# Mutating a nanobody against a PqqD family chaperone

The target was a PqqD family peptide modification chaperone from Metabacillus.

Target sequence: MINKKPVLDYLINIKKAGKDTYLIRGRESWVLNDVAEEVCMLATGKNTVGEMSKLISTKFNEKENVVQDDIKDLLLYFERENIIKF

Starting nanobody, numbered sequentially along the chain: QVQLVESGGGLVQTGGSLRLSCAASGRTRSIFGVGWFRQAPGKEREFVSSIRLVSGRTFYANSVKGRFTISRDNAKNTVYLQMNSLKAEDTAVYYCAAPHLGPGVSDRAEEYDYWGQGTQVTVSS

In silico complex, binder last:
Amino acid sequence: MINKKPVLDYLINIKKAGKDTYLIRGRESWVLNDVAEEVCMLATGKNTVGEMSKLISTKFNEKENVVQDDIKDLLLYFERENIIKF
Amino acid sequence: QVQLVESGGGLVQTGGSLRLSCAASGRTRSIFGVGWFRQAPGKEREFVSSIRLVSGRTFYANSVKGRFTISRDNAKNTVYLQMNSLKAEDTAVYYCAAPHLGPGVSDRAEEYDYWGQGTQVTVSS
Repeated sequence: MINKKPVLDYLINIKKAGKDTYLIRGRESWVLNDVAEEVCMLATGKNTVGEMSKLISTKFNEKENVVQDDIKDLLLYFERENIIKF
Repeated sequence: QVQLVESGGGLVQTGGSLRLSCAASGRTRSIFGVGWFRQAPGKEREFVSSIRLVSGRTFYANSVKGRFTISRDNAKNTVYLQMNSLKAEDTAVYYCAAPHLGPGVSDRAEEYDYWGQGTQVTVSS
């Protein structure tokens, strides 16, 4: 996974409503926390999972290996839901 | 909207076992993970265990490691907490909870947005 470059599904729209961020696809929606929002913003096909992990760990001042494991869990969920493709 | 309902609580003797269930309904696809918390009278709510539903990664409080096992049945939208070797100190109301979607601290109650009503577990000598 670490060298894969995930791409957000083009049917997903990212919307902010107050302080909350949503992924919207047709009638489906998901509420994102701050880290999940950042993963979606970086899922452009241009960043590896390793590069995302480094960028996010720096932004949130967290250990890279902890962030990487959490991002991998999230990306597995996103792939199952067809929110991203690798 | 997600609803969580706990079941399986009751009265058990020390050394006994119980299995708690957390059944999810509504928008279950939005559930990234499930955590169990407990609260004894006069105490703060404390983390017990959590599971990430797709990866299957599990987390346990030190006080329950080796005695409790969390598991999931994704087809039934249900998470289980198998509690073995129960002690009087395990007496509490047990709650299941689900966080916002995304990675976060799995052992902090403030990271969880959806909560069940709780199920009482009483361990008697």

All structures and binding outcomes described here came from computation, not from measurement.

1. The first mutant combined R27P in CDR1, V54I in CDR2 and P103K in CDR3, and its predicted binding was weaker than that of the starting sequence. In the parent, the nanobody's Arg27 hydrogen-bonded to the backbone of target Ser29, while Val54 lay against target Leu76, Tyr77 and Arg80. Pro103 made a backbone hydrogen bond to target Asn33 and nestled among Val35, Ala36, Asp70 and Leu74. The mutant could not be placed reliably on the target, so its new contacts were unknown, and no single mutation could be blamed.

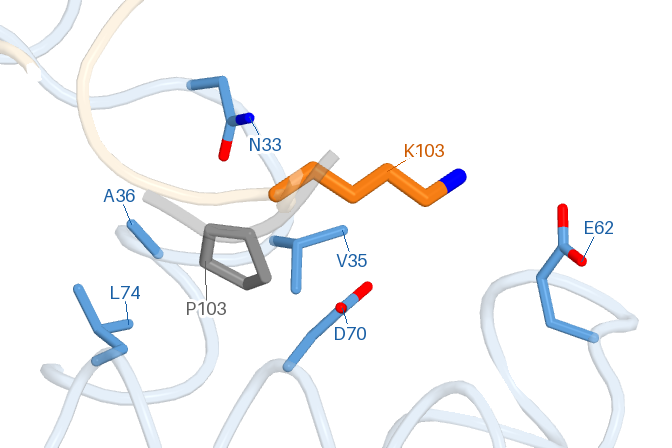
P103K is shown with target Asn33, Val35, Ala36, Asp70 and Leu74, with the old side chain gray, the new one orange and target residues blue. In every panel, a dashed line is a polar contact in that particular model; a bond that most other predictions lack is treated as absent in the text.

2. S55V, in CDR2, was predicted to weaken binding greatly. The nanobody's Ser55 had rested against target Asp73 and hydrogen-bonded to it, whereas the mutant had no dependable binding pose. Valine has no side-chain hydrogen-bond donor, so it probably left this acidic helix residue facing a nonpolar group in place of a polar partner.

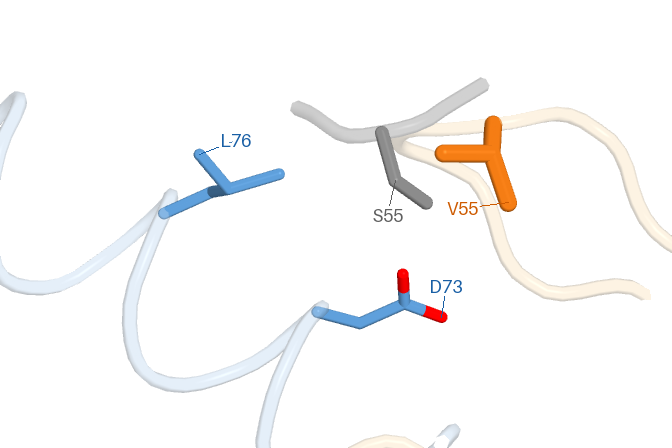
S55V is shown beside target Asp73 and Leu76.

3. R57Y in CDR2, together with L101I and G102Q in CDR3, was predicted to impair binding severely. In the parent, Arg57 formed salt bridges with target Asp70 and Asp73. Leu101 packed among target Trp30, Leu32, Leu74, Tyr77 and Phe78, and the backbone of Gly102 hydrogen-bonded to target Asn33. The mutant gave no trustworthy complex. Charge, side-chain shape and backbone freedom had all changed at once, so their effects could not be separated here.

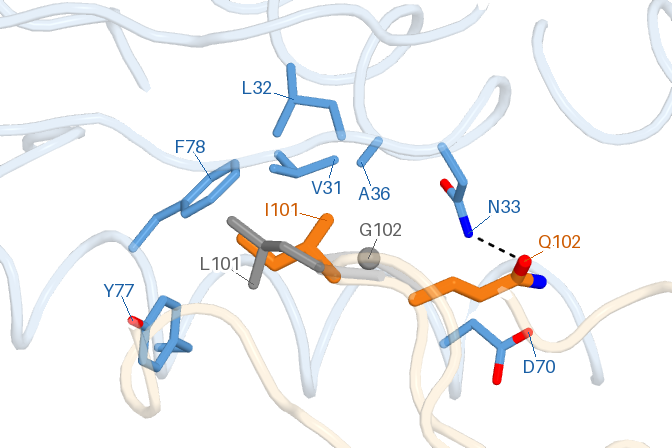
L101I and G102Q are shown with target Val31, Leu32, Asn33, Tyr77 and Phe78.

4. With G102S alone, predicted binding was much weaker. The nanobody's Gly102 had contacted target Asn33 through its backbone, which serine could in principle also do, yet the mutant's position on the target was uncertain. Glycine takes up minimal space and adopts backbone angles that are difficult for other residues, and this part of CDR3 may have needed either property.

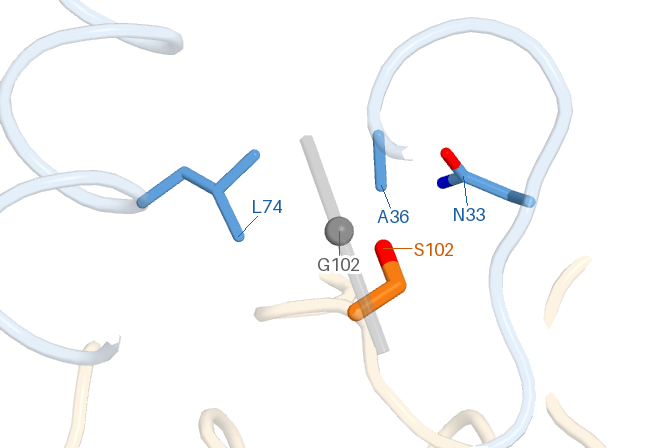
G102S, laid onto the parent's pose, is shown near target Asn33, Ala36 and Leu74.

5. The CDR3 mutation L101N was predicted to weaken binding sharply. In the parent, the backbone of Leu101 paired with that of target Val31 and Asn33, while its side chain sat in the hydrophobic patch between the target's strand and helix. No reliable pose emerged for the mutant. Asparagine is close to leucine in size, but burying its amide among leucines and aromatic rings would cost hydrogen bonds to water, a likely reason for the loss.

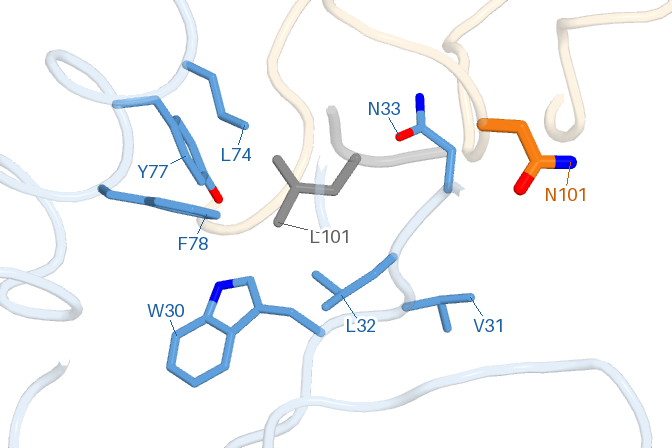
L101N, laid onto the parent's pose, is shown among target Trp30, Leu32, Leu74, Tyr77 and Phe78.

6. Predicted binding was far weaker for G102N. The parent's backbone hydrogen bond to target Asn33 could not be assessed in the mutant, which lacked a credible pose. Asparagine tolerates glycine-like backbone angles better than most residues, so this result, alongside the serine one, hinted that there was little room for a side chain here.

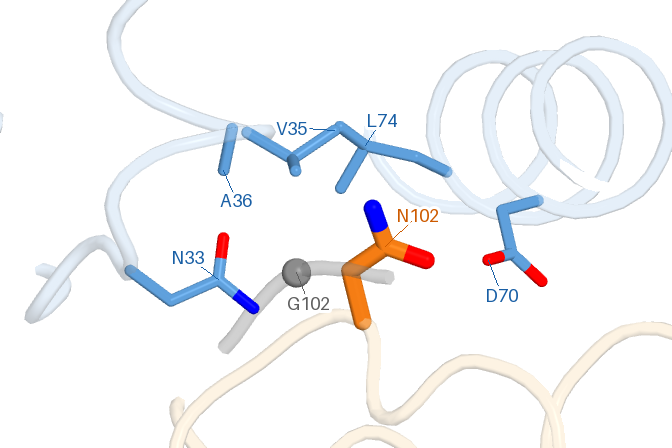
G102N is shown with target Asn33, Val35, Ala36, Asp70 and Leu74.

7. A mutant carrying R29P, S55T and P103L, one in each CDR, was predicted to impair binding greatly. In the parent, Arg29 formed a salt bridge with target Glu28 and a backbone hydrogen bond to Tyr77, Ser55 bonded to target Asp73, and Pro103 fitted against target Val35 and Ala36. The mutant's binding mode was unresolved. Removing one proline and adding another could have reshaped the loops, but the individual contributions were unknown.

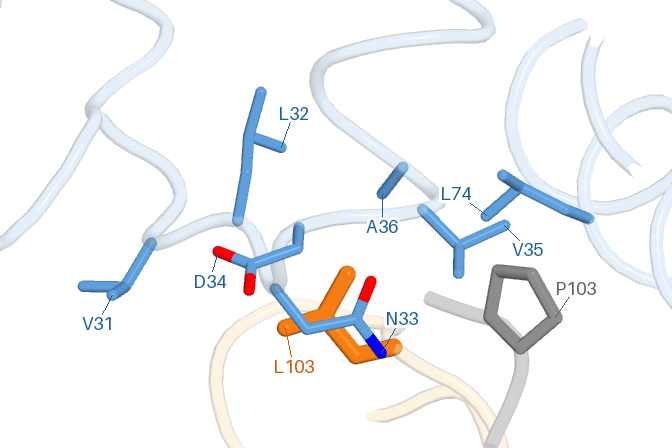
P103L, laid onto the parent's pose, is shown near target Asn33, Val35, Ala36 and Leu74.

8. R29L, in CDR1, was predicted to weaken binding, and the mutant had no well-defined pose. Like the proline in mutant 7, leucine could not reproduce the salt bridge from the nanobody's Arg29 to target Glu28. With target Glu81 also nearby, a positive charge plausibly suited this site better than a hydrocarbon side chain.

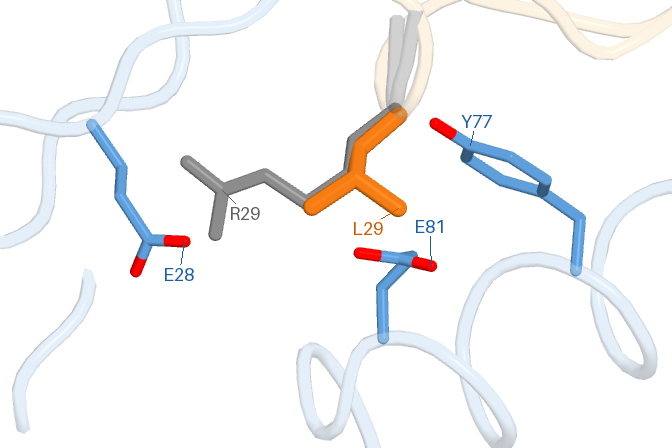
R29L, laid onto the parent's pose, is shown with target Glu28, Tyr77 and Glu81.

9. For P103S in CDR3, predicted binding was much weaker. The nanobody's Pro103 had pressed its ring against target Val35, Ala36, Asp70 and Leu74, but the serine mutant could not be docked with any certainty. Proline offers a compact nonpolar surface and restrains the backbone. Serine does neither, so both packing and loop shape may have suffered.

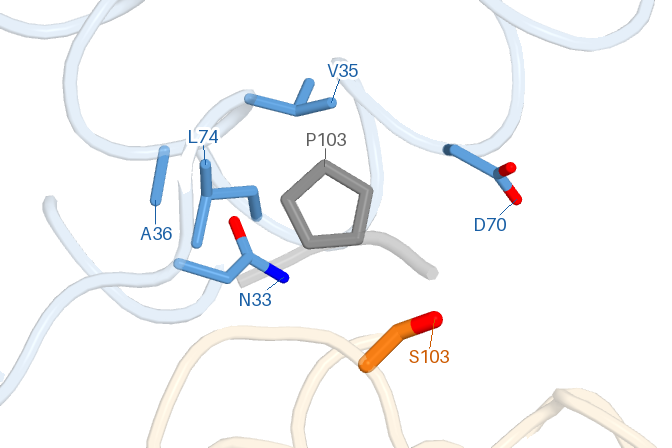
P103S, laid onto the parent's pose, is shown with target Asn33, Val35, Ala36, Asp70 and Leu74.

10. R57T, in CDR2, was predicted to impair binding substantially, and no dependable complex was obtained. The nanobody's Arg57 had lain against target Asp69 and Asp73 and formed salt bridges with Asp70 and Asp73. Threonine is short and neutral, and presumably could neither span this cluster of acids nor offset its charge.

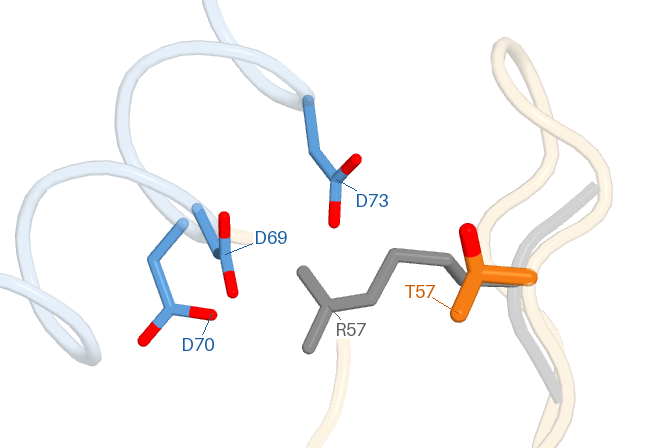
R57T, laid onto the parent's pose, is shown opposite target Asp69, Asp70 and Asp73.

11. R57Y on its own also made predicted binding far weaker, again with no settled pose. Tyrosine is longer than threonine and can donate a hydrogen bond, but it cannot replace arginine's salt bridges to target Asp70 and Asp73. The two substitutions together suggested that positive charge mattered at nanobody position 57. This mutation alone could have accounted for the loss in mutant 3, though its companions may also have been harmful.

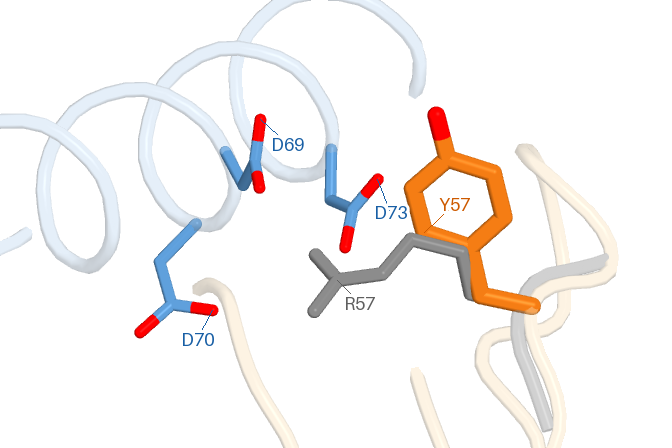
R57Y, laid onto the parent's pose, is shown opposite target Asp69, Asp70 and Asp73.

12. V54E and S55R in CDR2, combined with S106P in CDR3, were predicted to strengthen binding, and this mutant became the parent sequence. Glu54 kept valine's packing against target Leu76 and Tyr77 and formed a salt bridge with Arg80. Where Ser55 had reached only target Asp73, Arg55 formed salt bridges with Asp69 and Asp73 and hydrogen-bonded to the Asp69 backbone. It also lay along target Leu76 and Lys72, despite the latter's like charge. Neither serine nor proline at position 106 had a persistent target contact. Elsewhere, the nanobody's Arg27 gained a salt bridge to target Glu28, Pro103 touched target Ile71, and Gly104 made a backbone hydrogen bond to target Asp70, while Gly102 lost its bond to target Asn33. Better charge matching along the helix was a reasonable explanation, but none of the three mutations was tested alone.

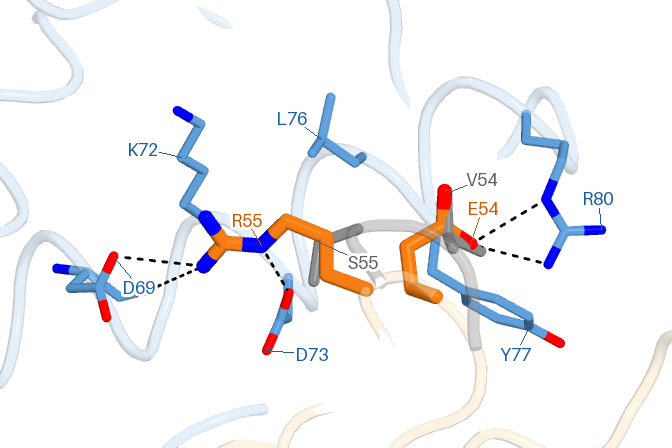
V54E and S55R are shown with target Asp69, Lys72, Asp73, Leu76, Tyr77 and Arg80.

13. F32W, in CDR1, left predicted binding essentially unchanged and was not carried forward. Tryptophan lay against target Asp73, Leu74 and Tyr77, just as phenylalanine had. Among other shifts, the nanobody's Gly102 regained its bond to target Asn33, while salt bridges from Arg27 to target Glu28 and from Arg52 to target Asp73 disappeared. The site appeared to accept a larger aromatic ring without benefiting from it.

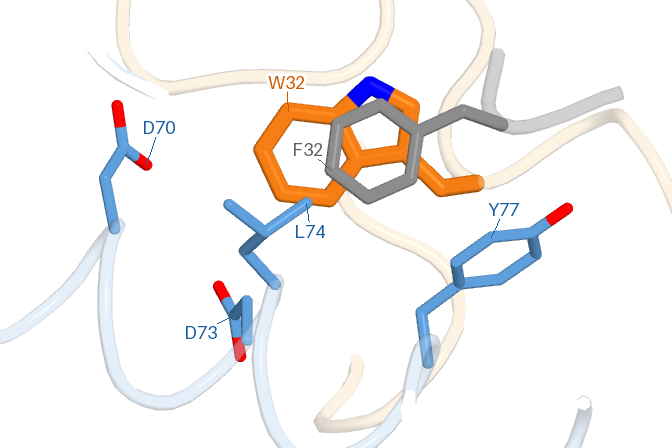
F32W is shown with target Asp70, Asp73, Leu74 and Tyr77.

14. L53I, in CDR2, was predicted to improve binding greatly, making this mutant the new parent sequence. Neither leucine nor isoleucine kept a steady contact with the target. Nearby, the nanobody's Glu54 gained packing against target Asp73, Arg57 did so against target Asp69, and Phe32 traded target Tyr77 for Asp70. Arg27 lost its salt bridge to target Glu28, and Arg29 its packing against target Glu81. Isoleucine branches closer to the backbone and may have steadied CDR2, but the contacts did not explain so large a gain.

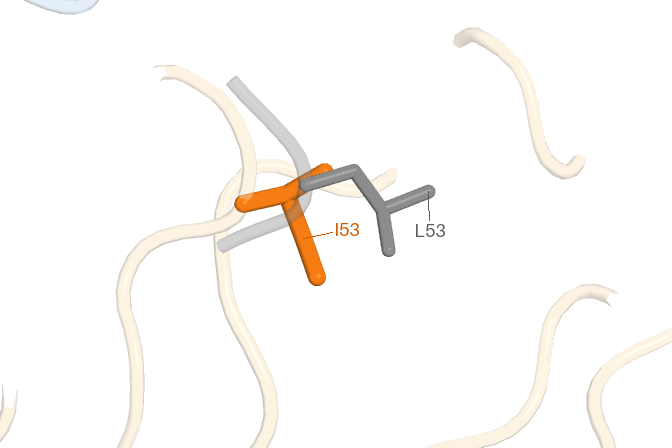
L53I is shown with no target residue close enough to be drawn.

15. With P103L, now tested alone, predicted binding was far weaker, and the parent sequence was retained. Leucine kept the backbone hydrogen bond to target Asn33 and the packing against Val35, Asp70 and Ile71, but touched Leu74 instead of Ala36. The nanobody's Arg27 gained salt bridges to target Glu28 and Glu81, the backbone bond of Arg29 moved from target Tyr77 to Arg80, and Phe32 and Glu54 lost packing against target Asp70 and Asp73, respectively. These distant changes suggested that the nanobody had shifted on the target. Since the small, polar serine had also fared poorly, proline's shape and rigidity probably mattered more than hydrophobicity alone.

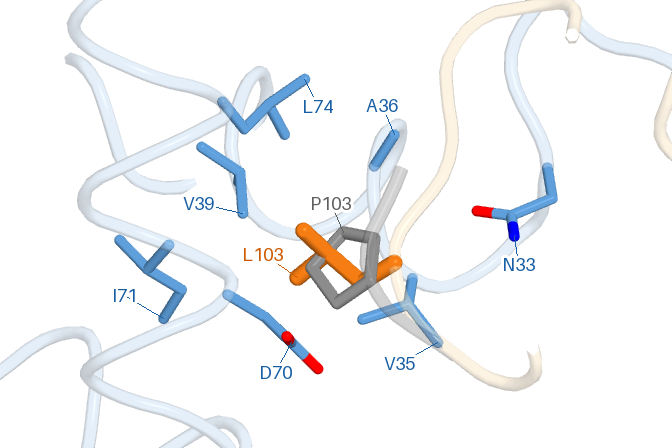
P103L is shown with target Asn33, Val35, Ala36, Asp70, Ile71 and Leu74.

16. P99K, in CDR3, was predicted to strengthen binding and was carried forward. Proline had made no lasting target contact, and lysine only grazed target Asn33. The nanobody's Ser30, however, now packed against target Val31 and hydrogen-bonded to its backbone. Meanwhile, His100 and Gly102 lost contacts with target Asn33, and Pro103 lost its contact with target Ala36. The benefit was probably indirect, perhaps because removing this proline let the loops settle differently.

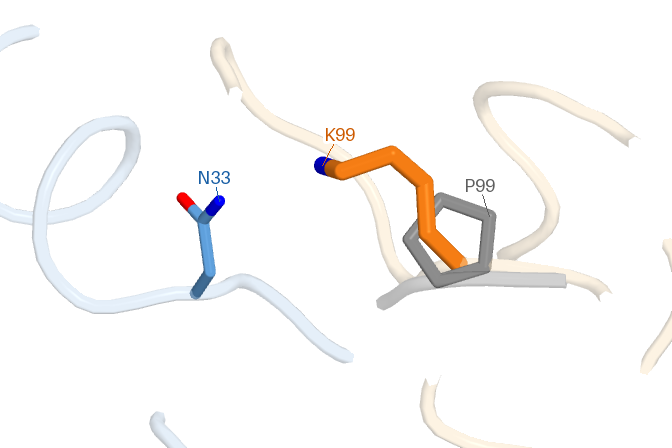
P99K is shown near target Asn33.

Mutant 16 was the best design overall. It carried L53I, V54E, S55R, P99K and S106P, had a confidently modelled interface, and was predicted to bind much more strongly than the starting nanobody.

Final sequence: QVQLVESGGGLVQTGGSLRLSCAASGRTRSIFGVGWFRQAPGKEREFVSSIRIERGRTFYANSVKGRFTISRDNAKNTVYLQMNSLKAEDTAVYYCAAKHLGPGVPDRAEEYDYWGQGTQVTVSS

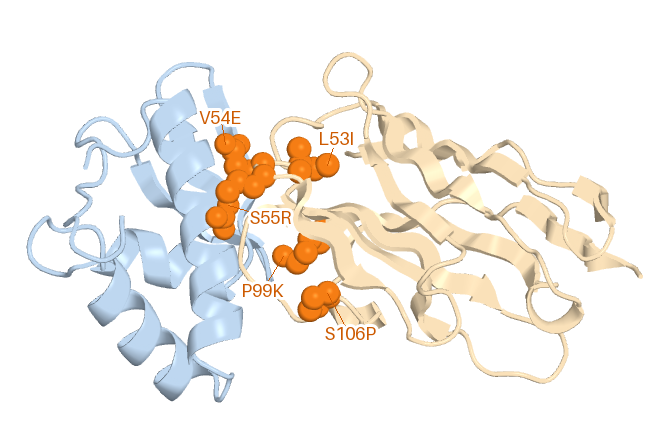
The final complex is shown with the target pale blue, the nanobody pale orange and the side chains that differ from the start as orange spheres.

Against this target, the predictions favored a hydrophobic anchor flanked by matched charges. The anchor was the nanobody's Leu101, which in the final model packed against target Trp30, Leu32 and Tyr77 and paired its backbone with target Val31 and Asn33. It was best followed by glycine at 102 and proline at 103. Either phenylalanine or tryptophan at nanobody position 32 covered the neighboring helix surface around target Asp73 and Leu74.

The target's acidic cluster of Asp69, Asp70 and Asp73 was met by the nanobody's Arg52, Arg55 and Arg57, while Glu54 paired with target Arg80 and Arg29 with target Glu28 and Glu81. Of these, Arg57 and Arg29 were supported by single substitutions, Glu54 and Arg55 only as part of a combination, and Arg52 only by its contacts. Isoleucine at nanobody position 53 and lysine at 99 were also favored despite little or no direct contact. The predictions argued against neutral replacements for Arg29 or Arg57, valine at 55, a polar residue at 101, a side chain at 102 and replacing Pro103.